# A helical minibinder against an XRE-family transcriptional regulator

Target, from a Flavobacterium XRE-family transcriptional regulator: MSSRINDNIKIIRELKNYTQEYMALRLGITQAGYSKIEKGSSTVSFEKLEEIAQVFEMDVRNIIKFDISLYLDPVFEKSTVPVEQGILVSRLYNDKIALLEKLLDKTNRELNLYKNKFGCL

Starting binder, 91 residues: PSEKEIFKQEMLKVIKKMREKGLSMDEVREFVLANIRTMKDNIDQKLFDFDFSRLSEENLQSLSDEDLLDLYGEVSVVYEKNQALEALKNQ

The two are predicted to dock like this:
Amino acid sequence: MSSRINDNIKIIRELKNYTQEYMALRLGITQAGYSKIEKGSSTVSFEKLEEIAQVFEMDVRNIIKFDISLYLDPVFEKSTVPVEQGILVSRLYNDKIALLEKLLDKTNRELNLYKNKFGCL
Amino acid sequence: PSEKEIFKQEMLKVIKKMREKGLSMDEVREFVLANIRTMKDNIDQKLFDFDFSRLSEENLQSLSDEDLLDLYGEVSVVYEKNQALEALKNQ
Repeated sequence: MSSRINDNIKIIRELKNYTQEYMALRLGITQAGYSKIEKGSSTVSFEKLEEIAQVFEMDVRNIIKFDISLYLDPVFEKSTVPVEQGILVSRLYNDKIALLEKLLDKTNRELNLYKNKFGCL
Repeated sequence: PSEKEIFKQEMLKVIKKMREKGLSMDEVREFVLANIRTMKDNIDQKLFDFDFSRLSEENLQSLSDEDLLDLYGEVSVVYEKNQALEALKNQ
């Protein structure tokens, strides 16, 4: 609820596994200029937010509303760290997991073909 | 027009654009709130004669759209003064 858009941008970039350099390149600005956006040393214009949304391939409204409360973590730390993640974050993580699973399946198939070809069984 | 009104009018132009692109007034309100929060975090509060308790989440959530826009203009003036002072210190 009390998140800044600057924080939302940083979290989403990290979830997408994009570097600050990649964001700066896509936005046509310097990495130093992009870093200032994420640090929250200045506000983000709506036009810049639209450009960032295009790089993230997300609706700008989801960046603005990126403030979904967390699922409880009752067992571990009783952490008070605000969960500025939400349903969108869960979807981003699930998409990443699905991609990694496909990559793992491909790698395992290639390994098995290698084992069969060279008699490692 | 005053500095406050300049910032309010610029934000009104942004709001119009956001509405034309289909954002709800709730989404517009969240965008304005997020900007106020960023400005609040970047003001050295002890340097300014401004009542920063007005920027509490409790107060921000209670304001009408009109009062929130007015507060946005007021905070923007303080923020720009703070940024000018920071620029001078970095000379």

The target's site combined a hydrophobic patch (Ile5, Phe46, Leu49, Val60, Ile64), a charged rim (Glu47, Glu50, Arg61, Lys65) and two polar loops, Ser2–Arg4 and Gly40–Ser45. The binder met it mainly through helix 2, helped by helix 1 and the loop between them. All structures, and all gains or losses in binding, were computed rather than measured. Each variant was built on the running best, initially the starting binder.

## The hydrophobic patch and its surroundings

The first variant put leucine in place of the binder's Lys17, methionine in place of Phe31 and serine in place of Asn35. Lys17 had formed salt bridges with target Glu47 and Glu50, Phe31 had rested on the patch, and Asn35 on target Thr43. Predicted binding deteriorated sharply. No reliable pose emerged, perhaps because charge pairing and a central aromatic ring were removed together.

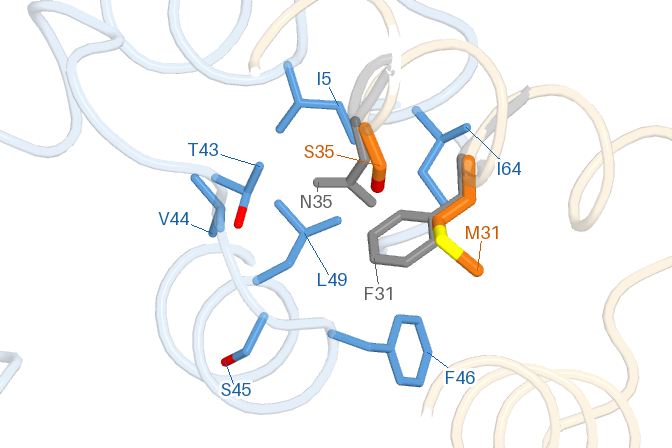
Methionine in place of Phe31 and serine in place of Asn35, laid onto the earlier pose near target Ile5, Thr43 and Phe46 (old side chains gray, new orange, target blue). Here and below, any dashes link polar atoms that lie close in one sampled model; the description keeps to bonds found in a majority of the models.

Next came tyrosine in place of Leu23, phenylalanine in place of Glu27 and serine in place of Glu57. Leu23 had touched target Phe46 and Arg61, Glu27 had paired with target Lys65, and Glu57 had grazed target Ser2. Relative to the running best, these edits seemed to disfavor the modelled complex. Both rings reached target Phe46, but their packing may not have repaid the lost salt bridge and a lost hydrogen bond from binder Thr38 to target Asn6.

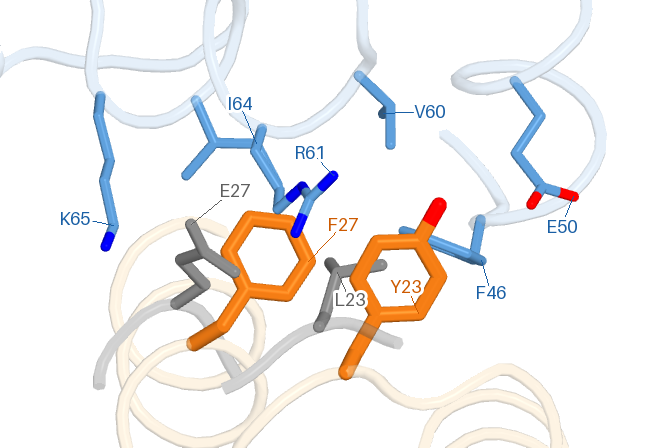
Tyrosine in place of Leu23 and phenylalanine in place of Glu27, near target Phe46, Arg61 and Lys65.

Glutamine in place of Asn42 accompanied leucine in place of Glu57. Asn42 had hydrogen-bonded to the target's Gly40 backbone and touched Ser41, while Glu57 lay at the fringe. The pair was expected to lower affinity. Gln42 kept the same partners, and binder Arg37 merely moved its backbone bond from target Ser3 to Ser2, so the contacts offered little explanation.

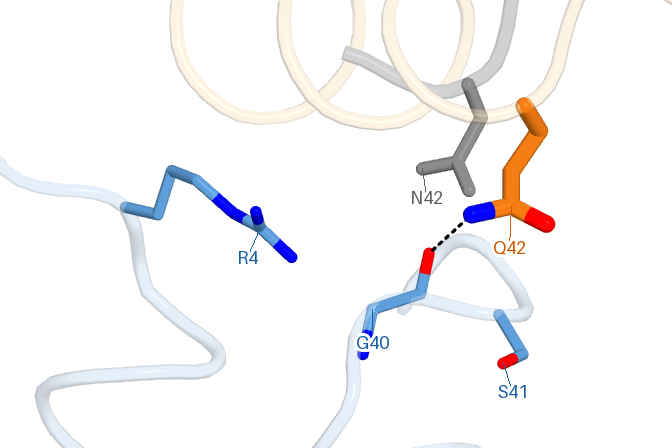
Glutamine in place of Asn42, beside target Gly40 and Ser41.

Another variant carried alanine in place of Met18, phenylalanine in place of Leu23 and aspartate in place of Glu30. Met18 and Leu23 had both leaned on target Phe46, and Glu30 had brushed target Ile64. It performed far worse than the running best in the prediction. No dependable pose was found; shrinking one neighbor of Phe46 while enlarging another may have spoiled the fit.

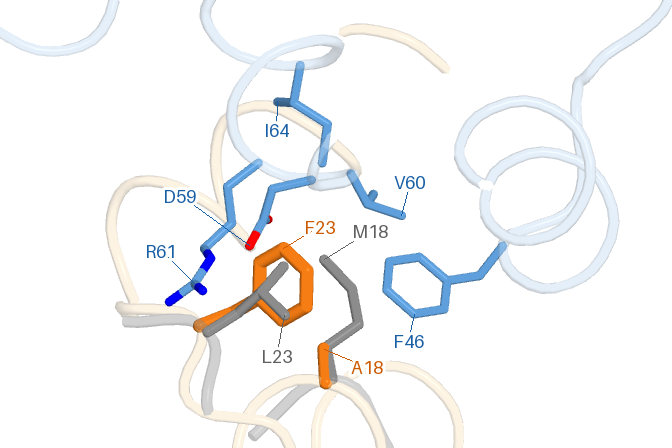
Alanine in place of Met18 and phenylalanine in place of Leu23, near target Phe46 and Arg61.

## Along the binder's helix 2

Alanine in place of Thr38 came with threonine in place of Gln83. Thr38 had bonded to target Asn6 and touched Thr43, whereas Gln83 had scarcely reached target Ser41. Relative to the running best, predicted binding deteriorated. Ala38 touched target Ser42 and Thr43 but had no hydroxyl for Asn6, and Thr83 made no lasting contact. Binder Phe31 left target Ile5, Leu49 and Ile64, suggesting that the helix had shifted.

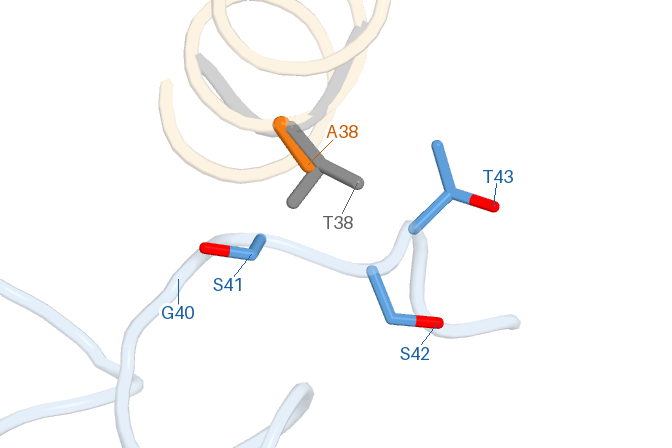
Alanine in place of Thr38 near target Ser42 and Thr43, with the old binder laid onto the new pose.

The next edits were glutamate in place of Leu23, glutamate in place of Ala34 and methionine in place of Glu57. The old residues had met target Phe46 and Arg61, Ile5, and (marginally) Ser2, respectively. Introduced into the binder, these edits severely compromised predicted affinity. The complex could not be modelled with confidence, plausibly because carboxylates are costly to bury against hydrophobic side chains.

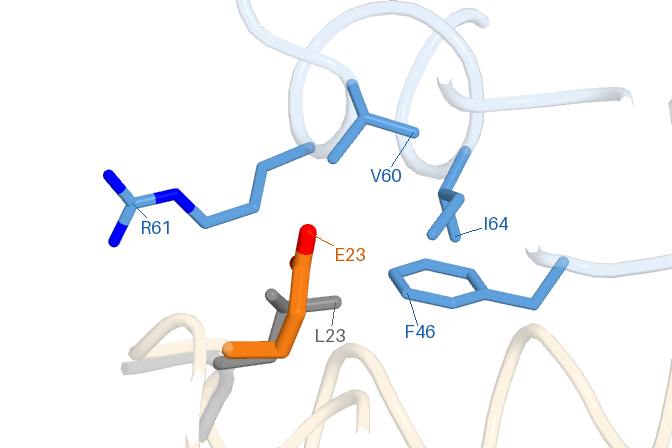
Glutamate in place of Leu23, laid onto the earlier pose near target Phe46, Val60 and Arg61.

Phenylalanine in place of Glu30, at the edge of target Ile64, was paired with leucine in place of Asp41, the salt-bridge partner of target Arg4. Computed binding declined. Phe30 reached target Ile64 and Lys65, and Leu41 reached Met1 and Ser2. However, binder Phe31 lost Ile64, and binder Arg37 lost its hold on target Ser2 and Ser3, so the newcomers may have displaced useful neighbors.

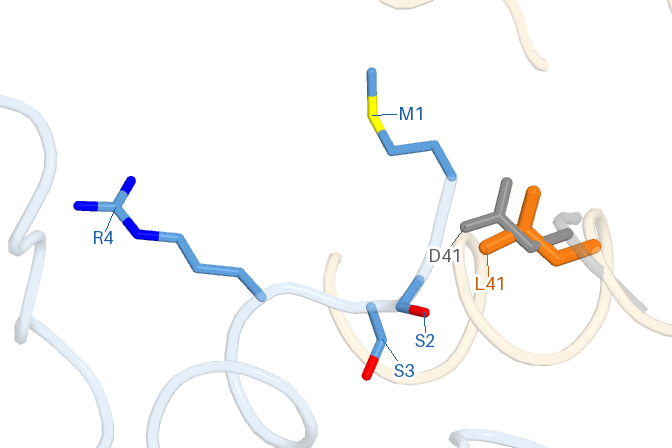
Leucine in place of Asp41, beside target Met1 through Arg4.

Tryptophan in place of Asp41 and alanine in place of Asn42 altered the partners of target Arg4 and the Gly40 backbone. In the model, they seemed to leave complex formation about unaffected, and the running best was retained. Trp41 lay against Arg4 and Gly40, Ala42 still touched target Ser41, and binder Gln83 bonded to the Ser41 backbone. These contacts may have offset the missing salt bridge and hydrogen bond.

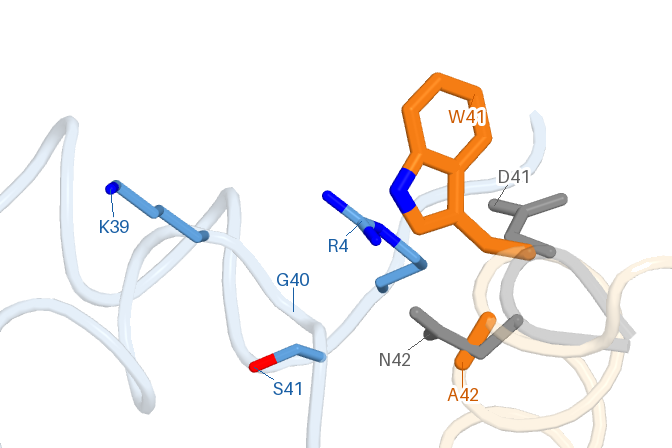
Tryptophan in place of Asp41 and alanine in place of Asn42, near target Arg4, Gly40 and Ser41.

## The target's Lys65 edge and Gly40–Ser45 loop

One variant combined tryptophan in place of Met11, aspartate in place of Glu27 and glutamine in place of Asn35. Met11 had no stable target contact, Glu27 had met target Arg61 and Lys65, and Asn35 had touched target Thr43. The edits were expected to raise affinity, and this became the running best. Trp11 stayed clear of the target, Asp27 kept the salt bridge, and the longer Gln35 reached the target's Val44 backbone. Binder Asp26 also paired with Lys65, and Leu23 gained target Val60. A closer fit seemed likely, though no single edit could be credited.

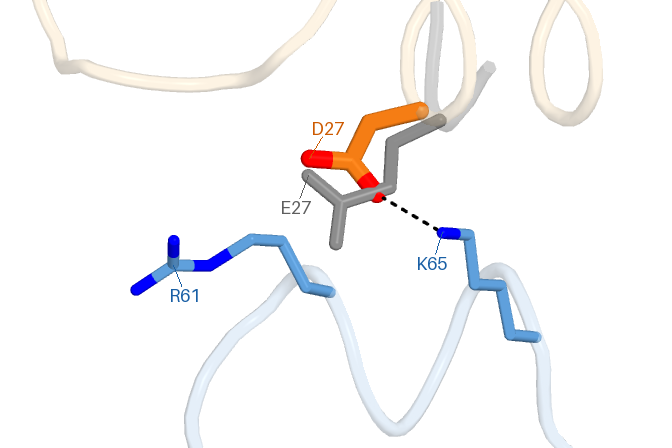
Aspartate in place of Glu27, beside target Arg61 and Lys65.

Phenylalanine in place of Thr38 came with methionine in place of Glu57. Thr38 had bonded to target Asn6 beside Ser42 and Thr43, and Glu57 now rested on target Ser2. This variant was predicted to perform far worse than the running best. It had no trustworthy pose; a bulky ring unable to replace that hydrogen bond probably suited this polar spot poorly.

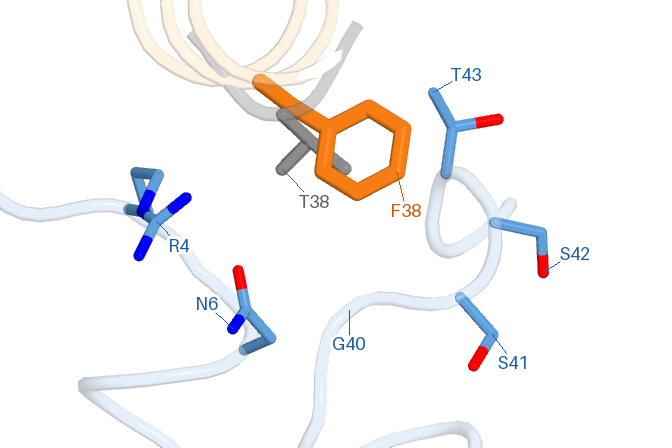
Phenylalanine in place of Thr38, near target Asn6, Ser42 and Thr43.

Glutamine in place of Val32, which had no persistent target contact, accompanied phenylalanine in place of Tyr79, which by now only skimmed target Ser41 to Thr43. Predicted binding improved, and both edits were carried forward. Neither new residue engaged the target appreciably. Binder Glu57 gained a hydrogen bond to target Ser2 while Arg37 lost one to target Met1, leaving the gain largely unexplained.

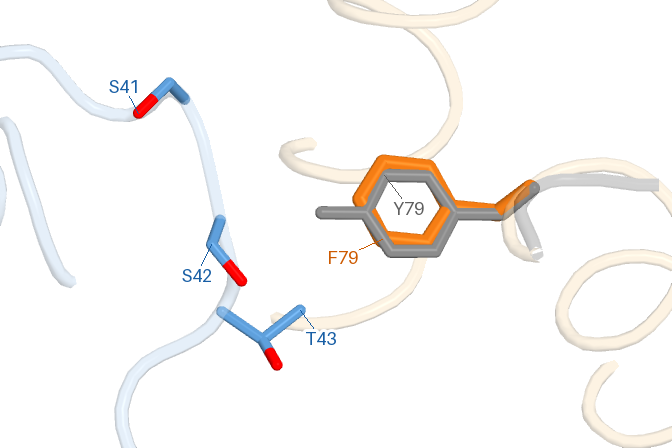
Phenylalanine in place of Tyr79, near target Ser41, Ser42 and Thr43.

Leucine in place of Arg37 and glutamine in place of Thr38 changed the residues bonded to target Ser2 and Ser3, and to Asn6. Together they gave a reduced predicted affinity. Leu37 only rested on target Arg4, and Gln38 bonded to the target's Gly40 backbone instead. The loss of polar anchors on the target's N-terminal segment was a plausible cause.

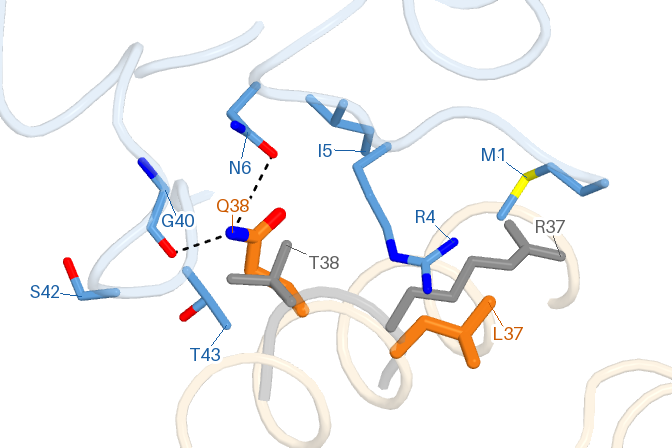
Leucine in place of Arg37 and glutamine in place of Thr38, near target Arg4, Asn6 and Gly40.

Then came isoleucine in place of Glu30, leucine in place of Met39 and tyrosine in place of Phe79. Glu30 had touched target Lys65, while Met39 and Phe79 had lightly brushed target Thr43 and Ser41–Ser42, respectively. Modelled binding improved, making this the running best. Ile30 covered target Ile64 and Lys65, Leu39 settled on Thr43, and the restored Tyr79 bonded to the Ser41 backbone. Together these apparently outweighed losing binder Asp26's salt bridge to Lys65.

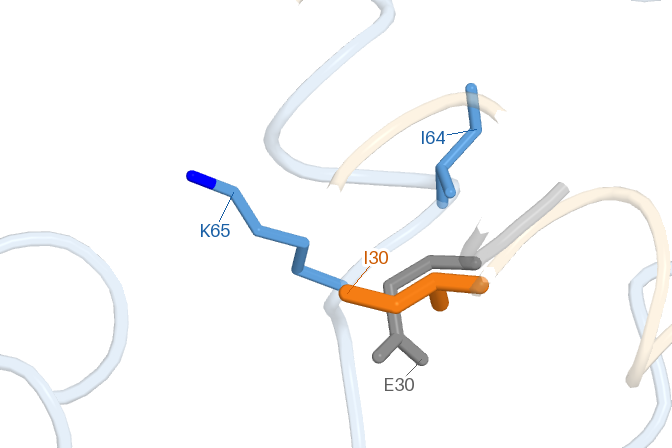
Isoleucine in place of Glu30, beside target Ile64 and Lys65.

## Around the target's Ile5 and Phe46

Isoleucine in place of Leu23 was combined with asparagine in place of Ala34. Leu23 had contacted target Phe46, Val60 and Arg61, and Ala34 target Arg4 and Ile5. The edits seemed to strongly disfavor the predicted complex. Ile23 missed Val60, and Asn34 kept only Ile5. Binder Arg37 and Thr38 lost their bonds to target Ser3 and Asn6, and Arg37 approached the like-charged Arg4. Altered branching or extra bulk may have unseated the helix.

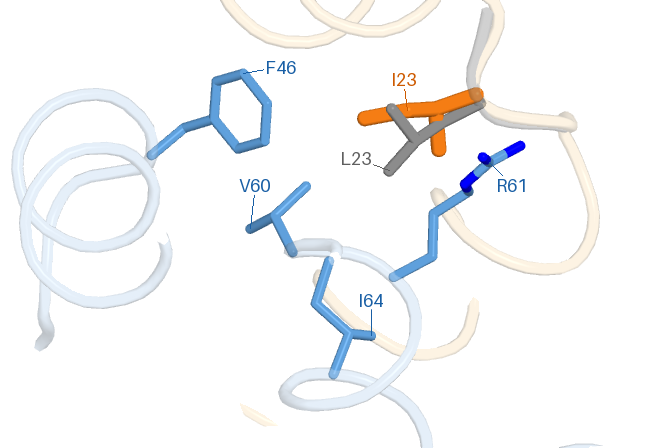
Isoleucine in place of Leu23, near target Phe46, Val60 and Arg61.

Tryptophan in place of Phe31 and lysine in place of Arg37 changed the residues spanning the patch and holding target Ser2 and Ser3. They were expected to lower affinity greatly. Trp31 kept target Ile5 and Ile64 but lost Phe46 and Leu49, while Lys37 only touched target Arg4. The larger ring probably fitted poorly, and lysine lacks arginine's broad array of hydrogen-bond donors.

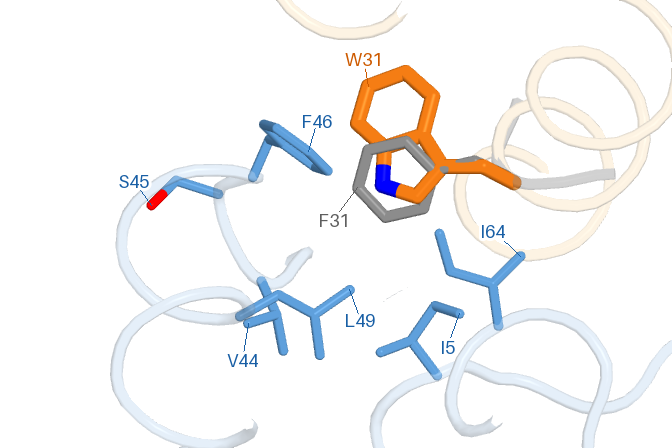
Tryptophan in place of Phe31, among target Ile5, Phe46, Leu49 and Ile64.

Proline in place of Gln35 came with phenylalanine in place of Tyr79 and leucine in place of Asn82. Gln35 and Tyr79 had bonded to the target's Val44 and Ser41 backbones, respectively; Asn82 had no regular partner. The variant fared far worse than the running best in the prediction. Both bonds vanished, and Leu82 stayed off the target. Because Phe79 had been tolerated earlier, distortion of helix 2 by proline was the likelier cause.

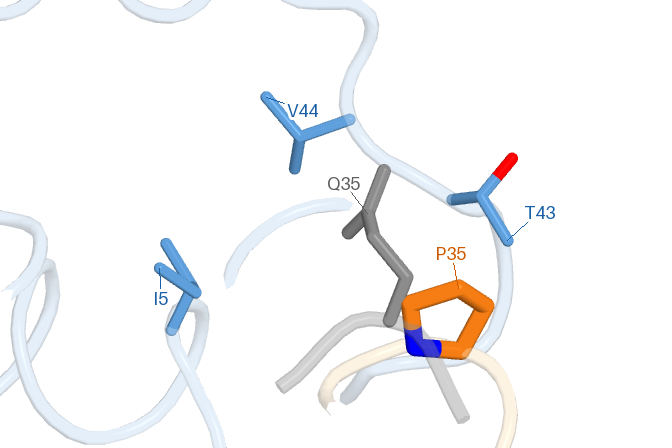
Proline in place of Gln35, near target Ile5, Thr43 and Val44.

## The assembled interface

The best design overall: PSEKEIFKQEWLKVIKKMREKGLSMDDVRIFQLAQIRTLKDNIDQKLFDFDFSRLSEENLQSLSDEDLLDLYGEVSVVYEKNQALEALKNQ

It differed from the start by Trp11, Asp27, Ile30, Gln32, Gln35 and Leu39, and was predicted to bind far better, with a confidently modelled interface.

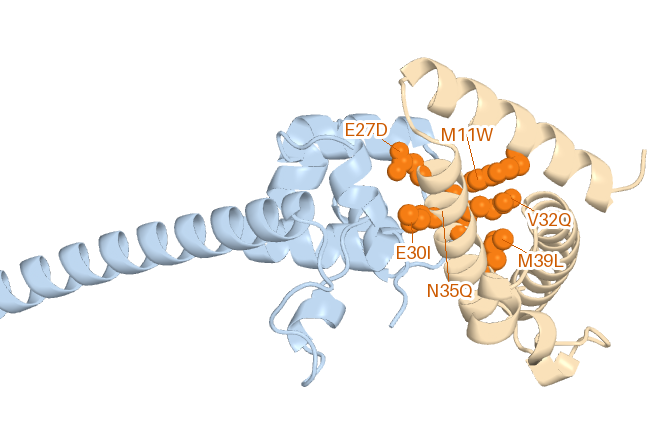
The whole final complex, with the target pale blue, the binder pale orange and side chains differing from the start as orange spheres.

Edits always came in groups, so preferences at single positions remained inferences. The predictions favored closely fitted hydrophobic binder residues over the target's patch: Phe31 centrally, Met18 and Leu23 on Phe46, Ile30 on Ile64, and a small Ala34 against Ile5. At the rim they favored complementary charges, with binder Lys17 and Lys21 facing target Glu47 and Glu50, and Asp27 facing Lys65.

Toward the target's polar stretches, they favored hydrogen bonds from binder Arg37 to Ser2 and Ser3, Thr38 to Asn6, Glu57 to Ser2 and Gln35 to the Val44 backbone, with Leu39 resting on Thr43. Binder positions 41, 42 and 79 tolerated some substitutions. The predictions argued against burying charge on the patch, reshaping Leu23 or Phe31, enlarging Ala34, replacing Arg37 or Thr38, and putting proline in helix 2.